# Fitting a nanobody to a helix and a strand

How does a binder grip a surface that mixes oily side chains, charges and exposed backbone? The site on this bacterial DUF503 domain-containing protein, a helix lying beside a strand, presents all three. Its nonpolar groups need close-fitting cover, while any polar group stripped of water needs a new partner.

Target sequence: MTIGLLEVKIKIDNSHSLKEKRMILRSLKERLRNKFNIAISEVGEQDKWQISQLCLVSVNTDKRFLNSLLCKIMEFIQNFPQIEVIDYHTEFI

Starting nanobody (VHH): QVQLQESGGGLVQPGGSLRLSCAASGSISSFLTVGWYRQPPGKQREWVATILSNGATDYADSVKGRFAISRDNAKNTVYLQMNDLKPEDTAVYYCNALERGRKSWGQGTQVTVSS

Computed backbone of the complex, before any changes:
């Protein structure tokens, strides 16, 4: 059993308030949850209008599956409207 | 912003092989992701393969088992090895790199697979 952890720092372009940021993040999180078998939460930068830190986790017995999932998640996030990926970190537990 | 240049495209018969190169103007060790995309004639650009900074790779179902993405940090180049090419692989192939908050695209290289 392996836990795949992905921490992603993102910029939300043209967000001028926490309300606007939360609307965009809700859309991103809902789309990610619908497309991938993951748990996701905002874990940092909650008080910033244009920055967010997200944490995503998934469990599998096959590390190759988790690597494929990470690639797909990163492709999805970096192509999501108004979202720029600043950095990410991955870990297997 | 790094500059990317694709090369290695050309005309090949079905079942043939090509290796595409994506040369970077700077070090690729800082790239968060590198991807290959393709745009077939008259179609939308579609994802082909991705390599992450930790070495993880993934492929579109249509190319899985036939294509392999790799990188050579010493040459600042990312490769796409394409084997068992089919007419439906005909497209302009683009590489894309993500650095901190910035995506860079190459100009593309034409791959044509015809009998």
């Amino acid at each position: 059993m392996t836990i795949g952890l992905l921490e992603v720092k993102i910029k939300i372009d043209n967000s001028h308030s926490l309300k606007e940021k939360r609307m965009i993040l809700r859309s991103l999180k809902e789309r990610l949850r619908n497309k991938f078998n993951i748990a996701i939460s905002e874990v940092g930068e909650q008080d910033k209008w244009q920055i967010s830190q997200l944490c995503l986790v998934s469990v599998n017995t096959d590390k190759r599956f988790l690597n494929s999932l990470l690639c797909k998640i990163m492709e999805f996030i970096q192509n999501f409207p108004q979202i720029e990926v600043i950095d990410y970190h991955t870990e297997f537990i | 912003q790094v500059q990317l240049q694709e090369s290695g495209g050309g005309l090949v018969q079905p079942g043939g092989s090509l290796r595409l190169s994506c040369a970077a103007s700077g070090s690729i060790s800082s790239f968060l992701t590198v991807g290959w995309y393709r745009q077939p004639p008259g179609k939308q650009r579609e994802w082909v393969a991705t390599i992450l900074s930790n070495g993880a790779t993934d492929y579109a179902d249509s190319v899985k088992g036939r294509f392999a993405i790799s990188r050579d940090n010493a040459k600042n180049t990312v490769y796409l090895q394409m084997n068992d090419l089919k007419p439906e692989d005909t497209a302009v192939y683009y590489c894309n790199a993500l650095e901190r908050g910035r995506k860079s695209w190459g100009q593309g290289t034409q791959v044509t697979v015809s009998s």

Residues are numbered sequentially along each chain, not by an antibody scheme. Each design is made from the best one so far, called the baseline, and compared with it. However plausible they seem, all structures and binding effects here are computed, not measured.

## 1. L98F

Problem: Should L98F be considered a gain-of-binding variant?

Solution: No, it is predicted to lose binding. In the binder's CDR3, Leu98 rests against target Gln78 and Val85. Phenylalanine keeps only the Gln78 contact, suggesting that a flat ring fits here less well than a branched chain. Leu98 stays.

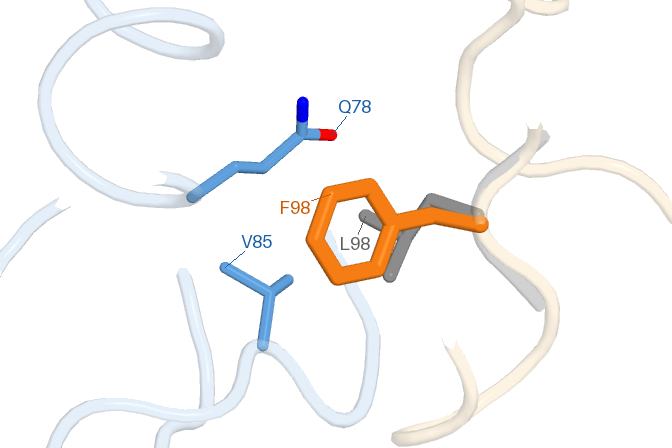
L98F beside target Gln78 and Val85, with the old side chain gray, the new one orange and target residues blue. Dashes in these pictures mark polar contacts in a single prediction; some don't hold up in repeat predictions, and the text doesn't count them.

## 2. L52Y

Problem: What is the verdict on L52Y: tighter, looser or the same binding?

Solution: Much looser, by prediction. Leu52 in CDR2 meets a nonpolar patch of the target helix formed by Leu70, Cys71 and Met74. With tyrosine, the binder cannot be placed reliably. The larger, hydroxyl-tipped ring probably suits this patch poorly, and leucine is kept.

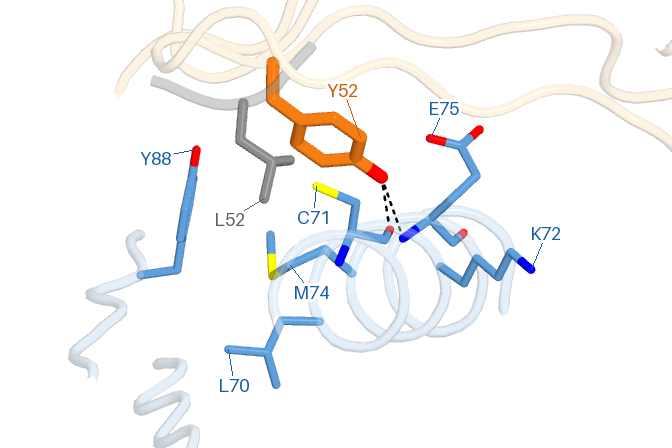
L52Y among target Leu70, Cys71, Lys72, Met74, Glu75 and Tyr88.

## 3. S30K

Problem: Which way does affinity for the target move with S30K?

Solution: Nowhere much; predicted affinity stays put. Neither serine nor lysine at this CDR1 position holds a lasting contact with the target. Nearby, binder Leu32 stops touching target Asp87 at no evident cost. The baseline is unchanged.

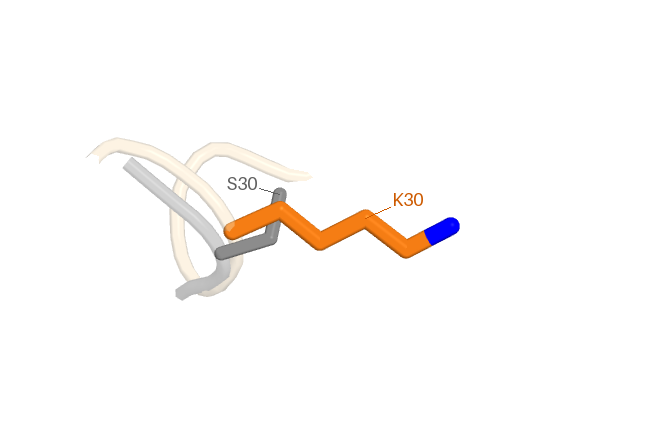
S30K, with no target residue close enough to draw.

## 4. G101M

Problem: Would G101M be preferred over the baseline for engaging the target?

Solution: No, the baseline is expected to bind better and is retained. Gly101 in CDR3 makes a backbone-to-backbone hydrogen bond with target Val85, whereas methionine leaves the binding geometry uncertain. Glycine, having no side chain, may allow a close approach or loop shape that methionine hinders.

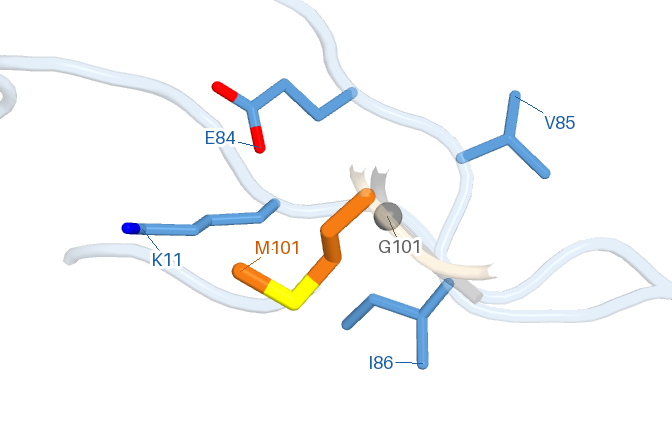
G101M near target Lys11, Glu84, Val85 and Ile86.

## 5. L98W

Problem: Does binding get worse or better with L98W?

Solution: Worse, the prediction says. The contacts of binder Leu98 with target Gln78 and Val85 give way to an unreliable pose. Both aromatic replacements have now fallen short, which suggests limited room between helix and strand. Leu98 remains.

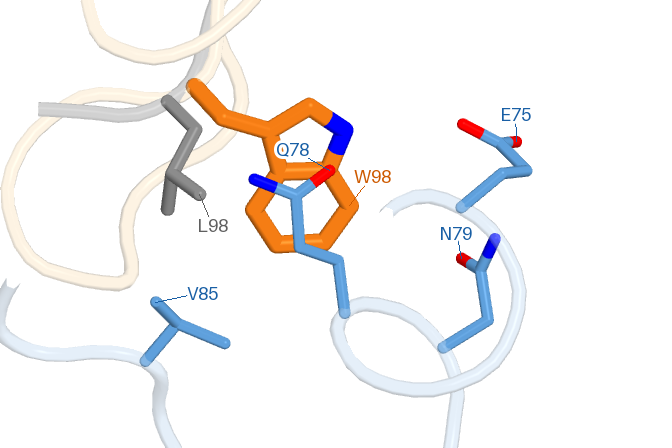
L98W beside target Glu75, Gln78, Asn79 and Val85.

## 6. N54Q+T57D

Problem: Is N54Q+T57D a favourable pair of changes for binding?

Solution: Yes, it is predicted to be favourable, and it becomes the baseline. In CDR2, Asn54 hydrogen-bonds to target Thr90. The longer Gln54 keeps that bond, adds another to the Thr90 backbone and lies against target Tyr88 and Thr90, while its own backbone bonds to Tyr88. Binder residue 57 only grazes target Ser68 and Cys71, before and after.

Elsewhere, binder Leu52 trades target Leu70 for Tyr88, and binder Leu32 loses its backbone bond to Tyr88. Glutamine's reach is a tempting explanation, but this comparison cannot divide the credit between the changes.

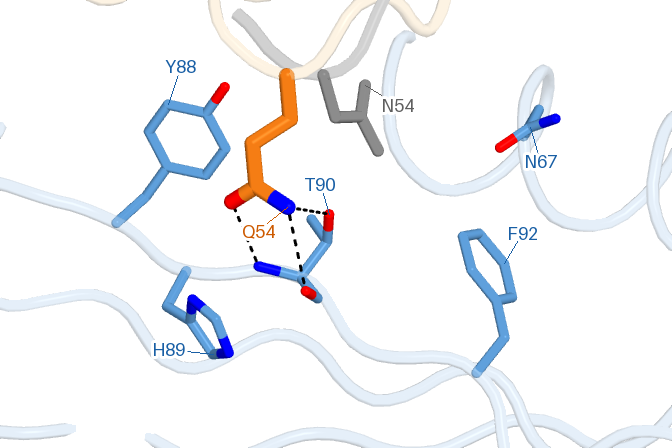
N54Q with target Asn67, Tyr88, His89, Thr90 and Phe92.

## 7. G55E

Problem: Does G55E count as a gain-of-binding variant?

Solution: No, it suffers a large predicted loss and is dropped. Gly55 in CDR2 has no stable contact with the target, yet glutamate here leaves the complex ill-defined. Contacts do not explain this; perhaps the loop needs a bend that glycine adopts easily.

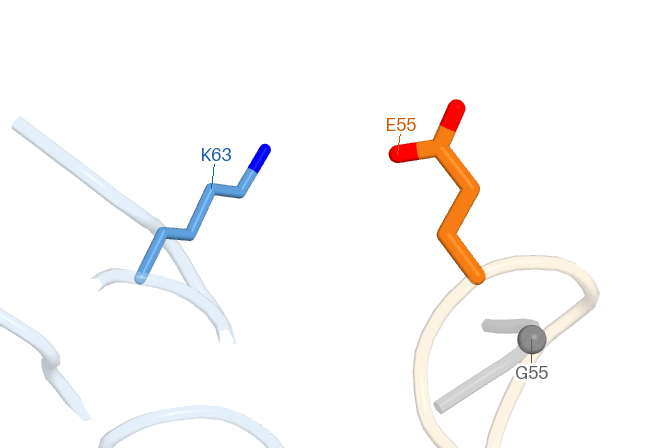
G55E near target Lys63.

## 8. D57T

Problem: Is binding tighter, looser or the same with D57T?

Solution: Looser, as modelled, so Asp57 stays. This reversal isolates one of the paired changes and shows that aspartate contributes when binder Gln54 is present. Either residue at 57 merely brushes target Ser68 and Cys71. With threonine, however, Gln54 loses its packing and backbone bond with target Tyr88, while binder Leu32 regains its bond there. Aspartate may act indirectly, by influencing how CDR2 sits.

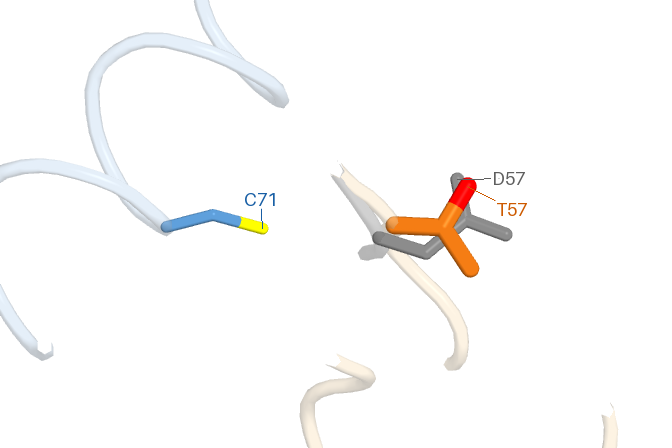
D57T beside target Cys71.

## 9. A56G

Problem: In which direction does A56G move affinity?

Solution: Computed affinity stays about level. The methyl group of Ala56 in CDR2 leans on target Asn67, whereas glycine only skims target Asn67 and Cys71. That methyl contact seems to be worth little, but removing it gains nothing, so alanine remains.

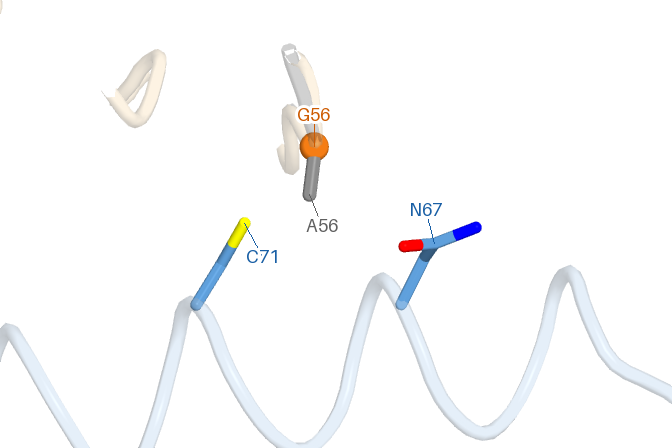
A56G near target Asn67 and Cys71.

## 10. R100W

Problem: Would R100W engage the target better than the baseline does?

Solution: No, the baseline is predicted to bind far better. Arg100 in CDR3 lies against target Ile86, and with tryptophan no dependable arrangement emerges. A rigid ring may be a poor substitute for a flexible, positive side chain along a strand carrying target Glu84 and Asp87. Arg100 is kept.

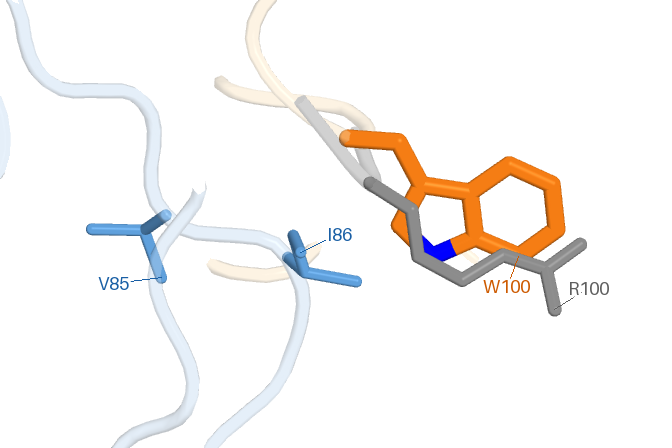
R100W beside target Val85 and Ile86.

## 11. E99W

Problem: Can you tell whether binding gets worse or better with E99W?

Solution: Far worse, according to the prediction. Glu99 in CDR3 hardly reaches target Val85, and the tryptophan design has no trustworthy pose. So faint a contact cannot explain the drop, though the bulky ring might distort the loop. The change is discarded.

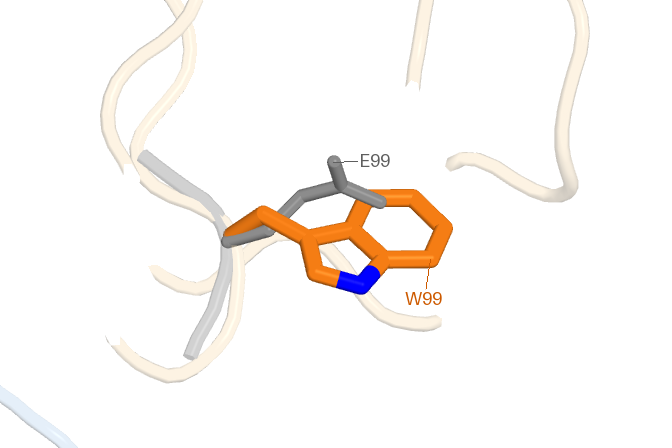
E99W, with no target residue near enough to show.

## 12. S53R

Problem: Could S53R be called a favourable change for binding?

Solution: Yes, it is favourable as computed, and it is carried forward. Ser53 in CDR2 hydrogen-bonds to target Tyr88. Arginine keeps the bond made by its own backbone, bonds to the Tyr88 backbone, lies against that residue and forms a salt bridge with target Asp87. Its length and positive charge plausibly account for the gain.

Binder Leu32 also picks up contact with target Val85 and a backbone bond to Tyr88, and binder Leu52 recovers target Leu70. The design improves even though binder Tyr37, Trp47 and Thr50 all let go of target Glu75.

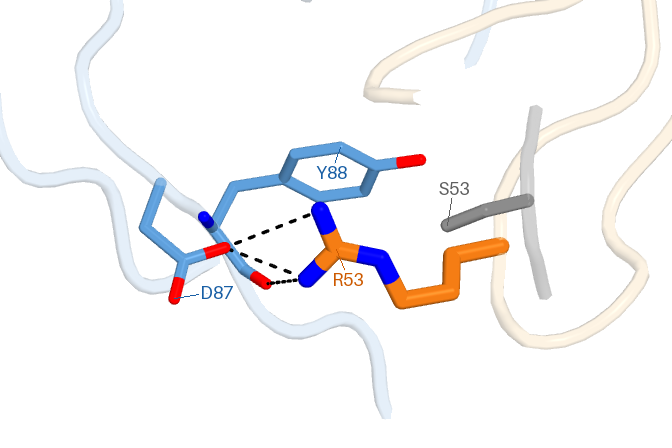
S53R with target Asp87 and Tyr88.

## 13. F31G

Problem: Should F31G be classed as a gain-of-binding variant?

Solution: Yes, it gains predicted binding and becomes the baseline. Phe31 in CDR1 has no persistent target contact, while glycine lightly touches target Ile86, Asp87 and Tyr88. Binder Asp57 gains a backbone hydrogen bond to target Asn67, and binder Arg100 leaves target Ile86. Removing the ring may let the nanobody settle differently against the site.

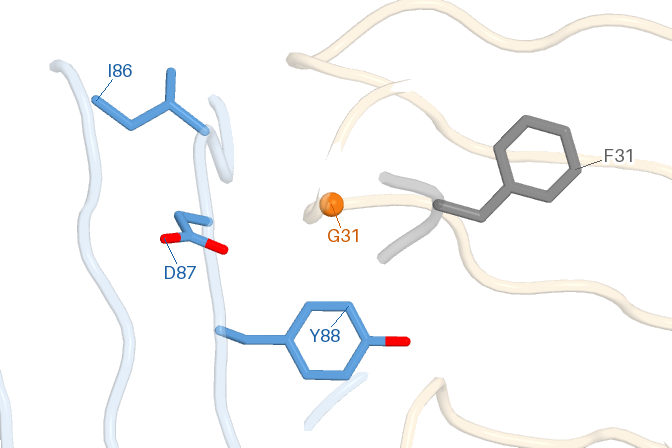
F31G near target Ile86, Asp87 and Tyr88, with the old binder laid onto the new pose.

## 14. E99R

Problem: Tighter, looser or the same: what is the verdict on E99R?

Solution: About the same in predicted binding. Binder Glu99 makes no regular target contact in this baseline. Arginine forms a salt bridge with target Glu84, and binder Ser30 gains a hydrogen bond to the backbone of target Ile86. The cost of shedding water may offset these attractions. Glu99 stays.

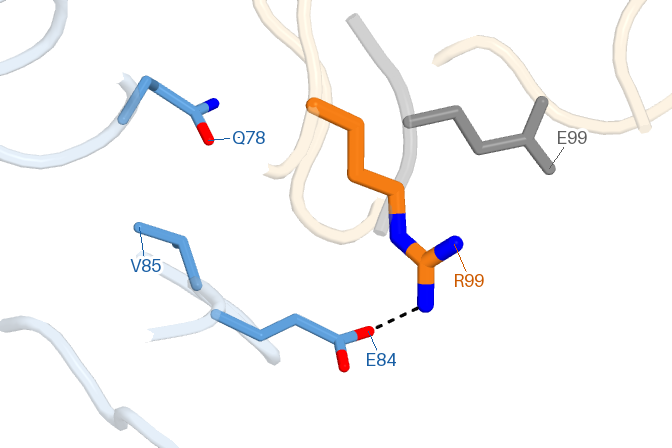
E99R near target Gln78, Glu84 and Val85, with the old binder overlaid on the new pose.

## 15. G55E

Problem: Which way does affinity move with G55E on the present baseline?

Solution: Sharply downward, by prediction. Binder Gly55 just brushes target Asn67, while glutamate forms a salt bridge with target Lys63 and touches target Phe92. These attractive-looking contacts do not account for the loss. A large penalty on both baselines supports the idea that the loop's shape depends on glycine, which is retained.

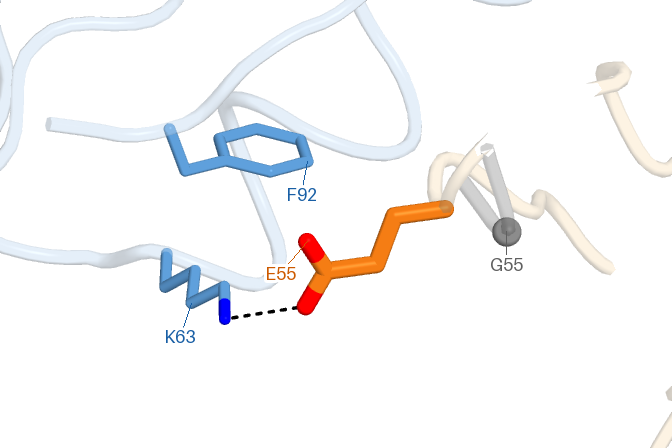
G55E beside target Lys63 and Phe92.

## 16. G31L

Problem: Would G31L be preferred over the baseline?

Solution: No; neither is expected to bind better, so Gly31 remains. Leucine gives up glycine's faint contacts with target Ile86, Asp87 and Tyr88 and finds no firm replacements. The earlier gain at this position therefore probably reflects the removal of phenylalanine more than a need for glycine.

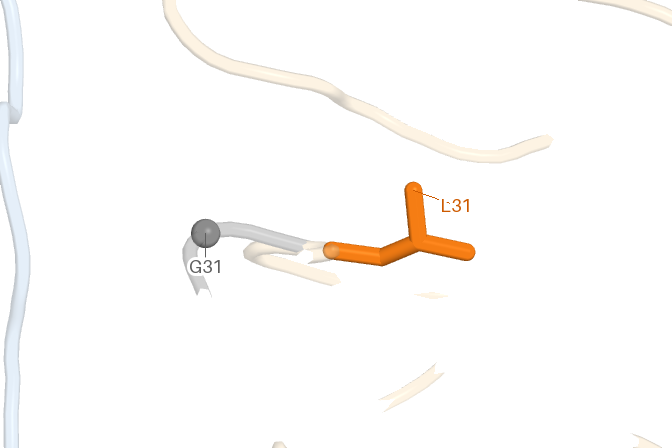
G31L, with the old binder laid onto the new pose and no target residue close enough to draw.

## 17. A56E

Problem: Is binding likely to get worse or better with A56E?

Solution: Much worse, as modelled. Binder Ala56 now sits against target Asn67 and Phe92. Glutamate keeps both and adds packing and a hydrogen bond with target Thr90. However, binder Gln54 loses contact with target His89, and binder Asp57 loses its backbone bond to Asn67. Since glycine is tolerated in design 9, added bulk or charge probably disturbs these neighbours. Ala56 stays.

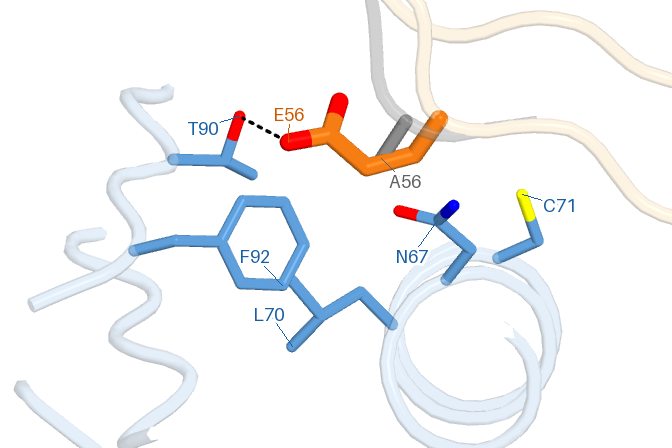
A56E among target Asn67, Leu70, Cys71, Thr90 and Phe92.

## 18. S30K

Problem: Is S30K a favourable change on the present baseline?

Solution: Yes, predicted binding improves, and the change is kept. Binder Ser30 only skims target Asp87 and Tyr88, whereas lysine rests against Asp87. Its reach and positive charge may suit this acidic neighbour, although no salt bridge appears. The same change is neutral in design 3, so the intervening changes have probably brought this part of CDR1 within range.

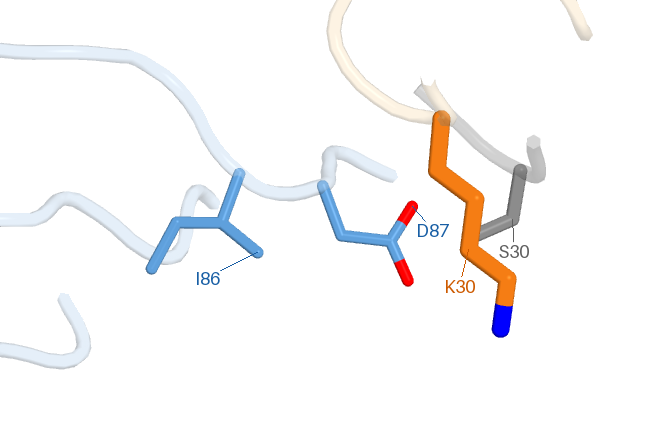
S30K beside target Ile86 and Asp87.

## What this target wants from a binder

The best design is design 18, carrying S30K+F31G+S53R+N54Q+T57D. It is predicted to bind far better than the starting nanobody, and its interface is modelled with confidence.

Final sequence: QVQLQESGGGLVQPGGSLRLSCAASGSISKGLTVGWYRQPPGKQREWVATILRQGADDYADSVKGRFAISRDNAKNTVYLQMNDLKPEDTAVYYCNALERGRKSWGQGTQVTVSS

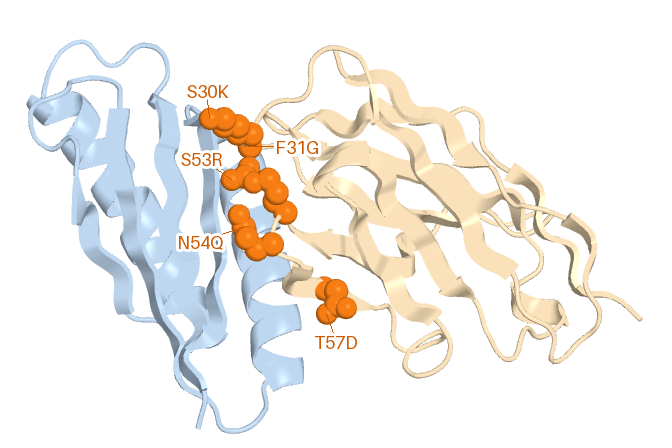
The whole final complex, with the target pale blue, the binder pale orange and side chains that differ from the start as orange spheres.

CDR2 carries much of the modelled interface. The predictions favour leucine at binder position 52, against target Leu70, Cys71, Met74 and Tyr88, and a long, positive arginine at 53, paired with target Asp87. They also favour aspartate at 57, which in the final complex forms a salt bridge with target Arg64. Binder Gln54 bonds to target Thr90 and binder Asp58 pairs with target Lys72, though neither is tested alone.

In CDR1, the predictions favour lysine at 30 once it can reach target Asp87, and glycine or leucine over phenylalanine at 31. In CDR3, they favour keeping the branched Leu98, the positive Arg100 and the small Gly101. In the final complex, Leu98 and Gly101 engage target Gln78, while Arg100 pairs with target Glu84.

The predictions argue against the aromatic replacements tried at binder positions 52, 98, 99 and 100, methionine at 101, and glutamate at 55 or 56, even where it adds contacts. Overall, they favour moderate nonpolar side chains against the helix, flexible positive ones along the acidic strand, and small residues where the loops appear to need room.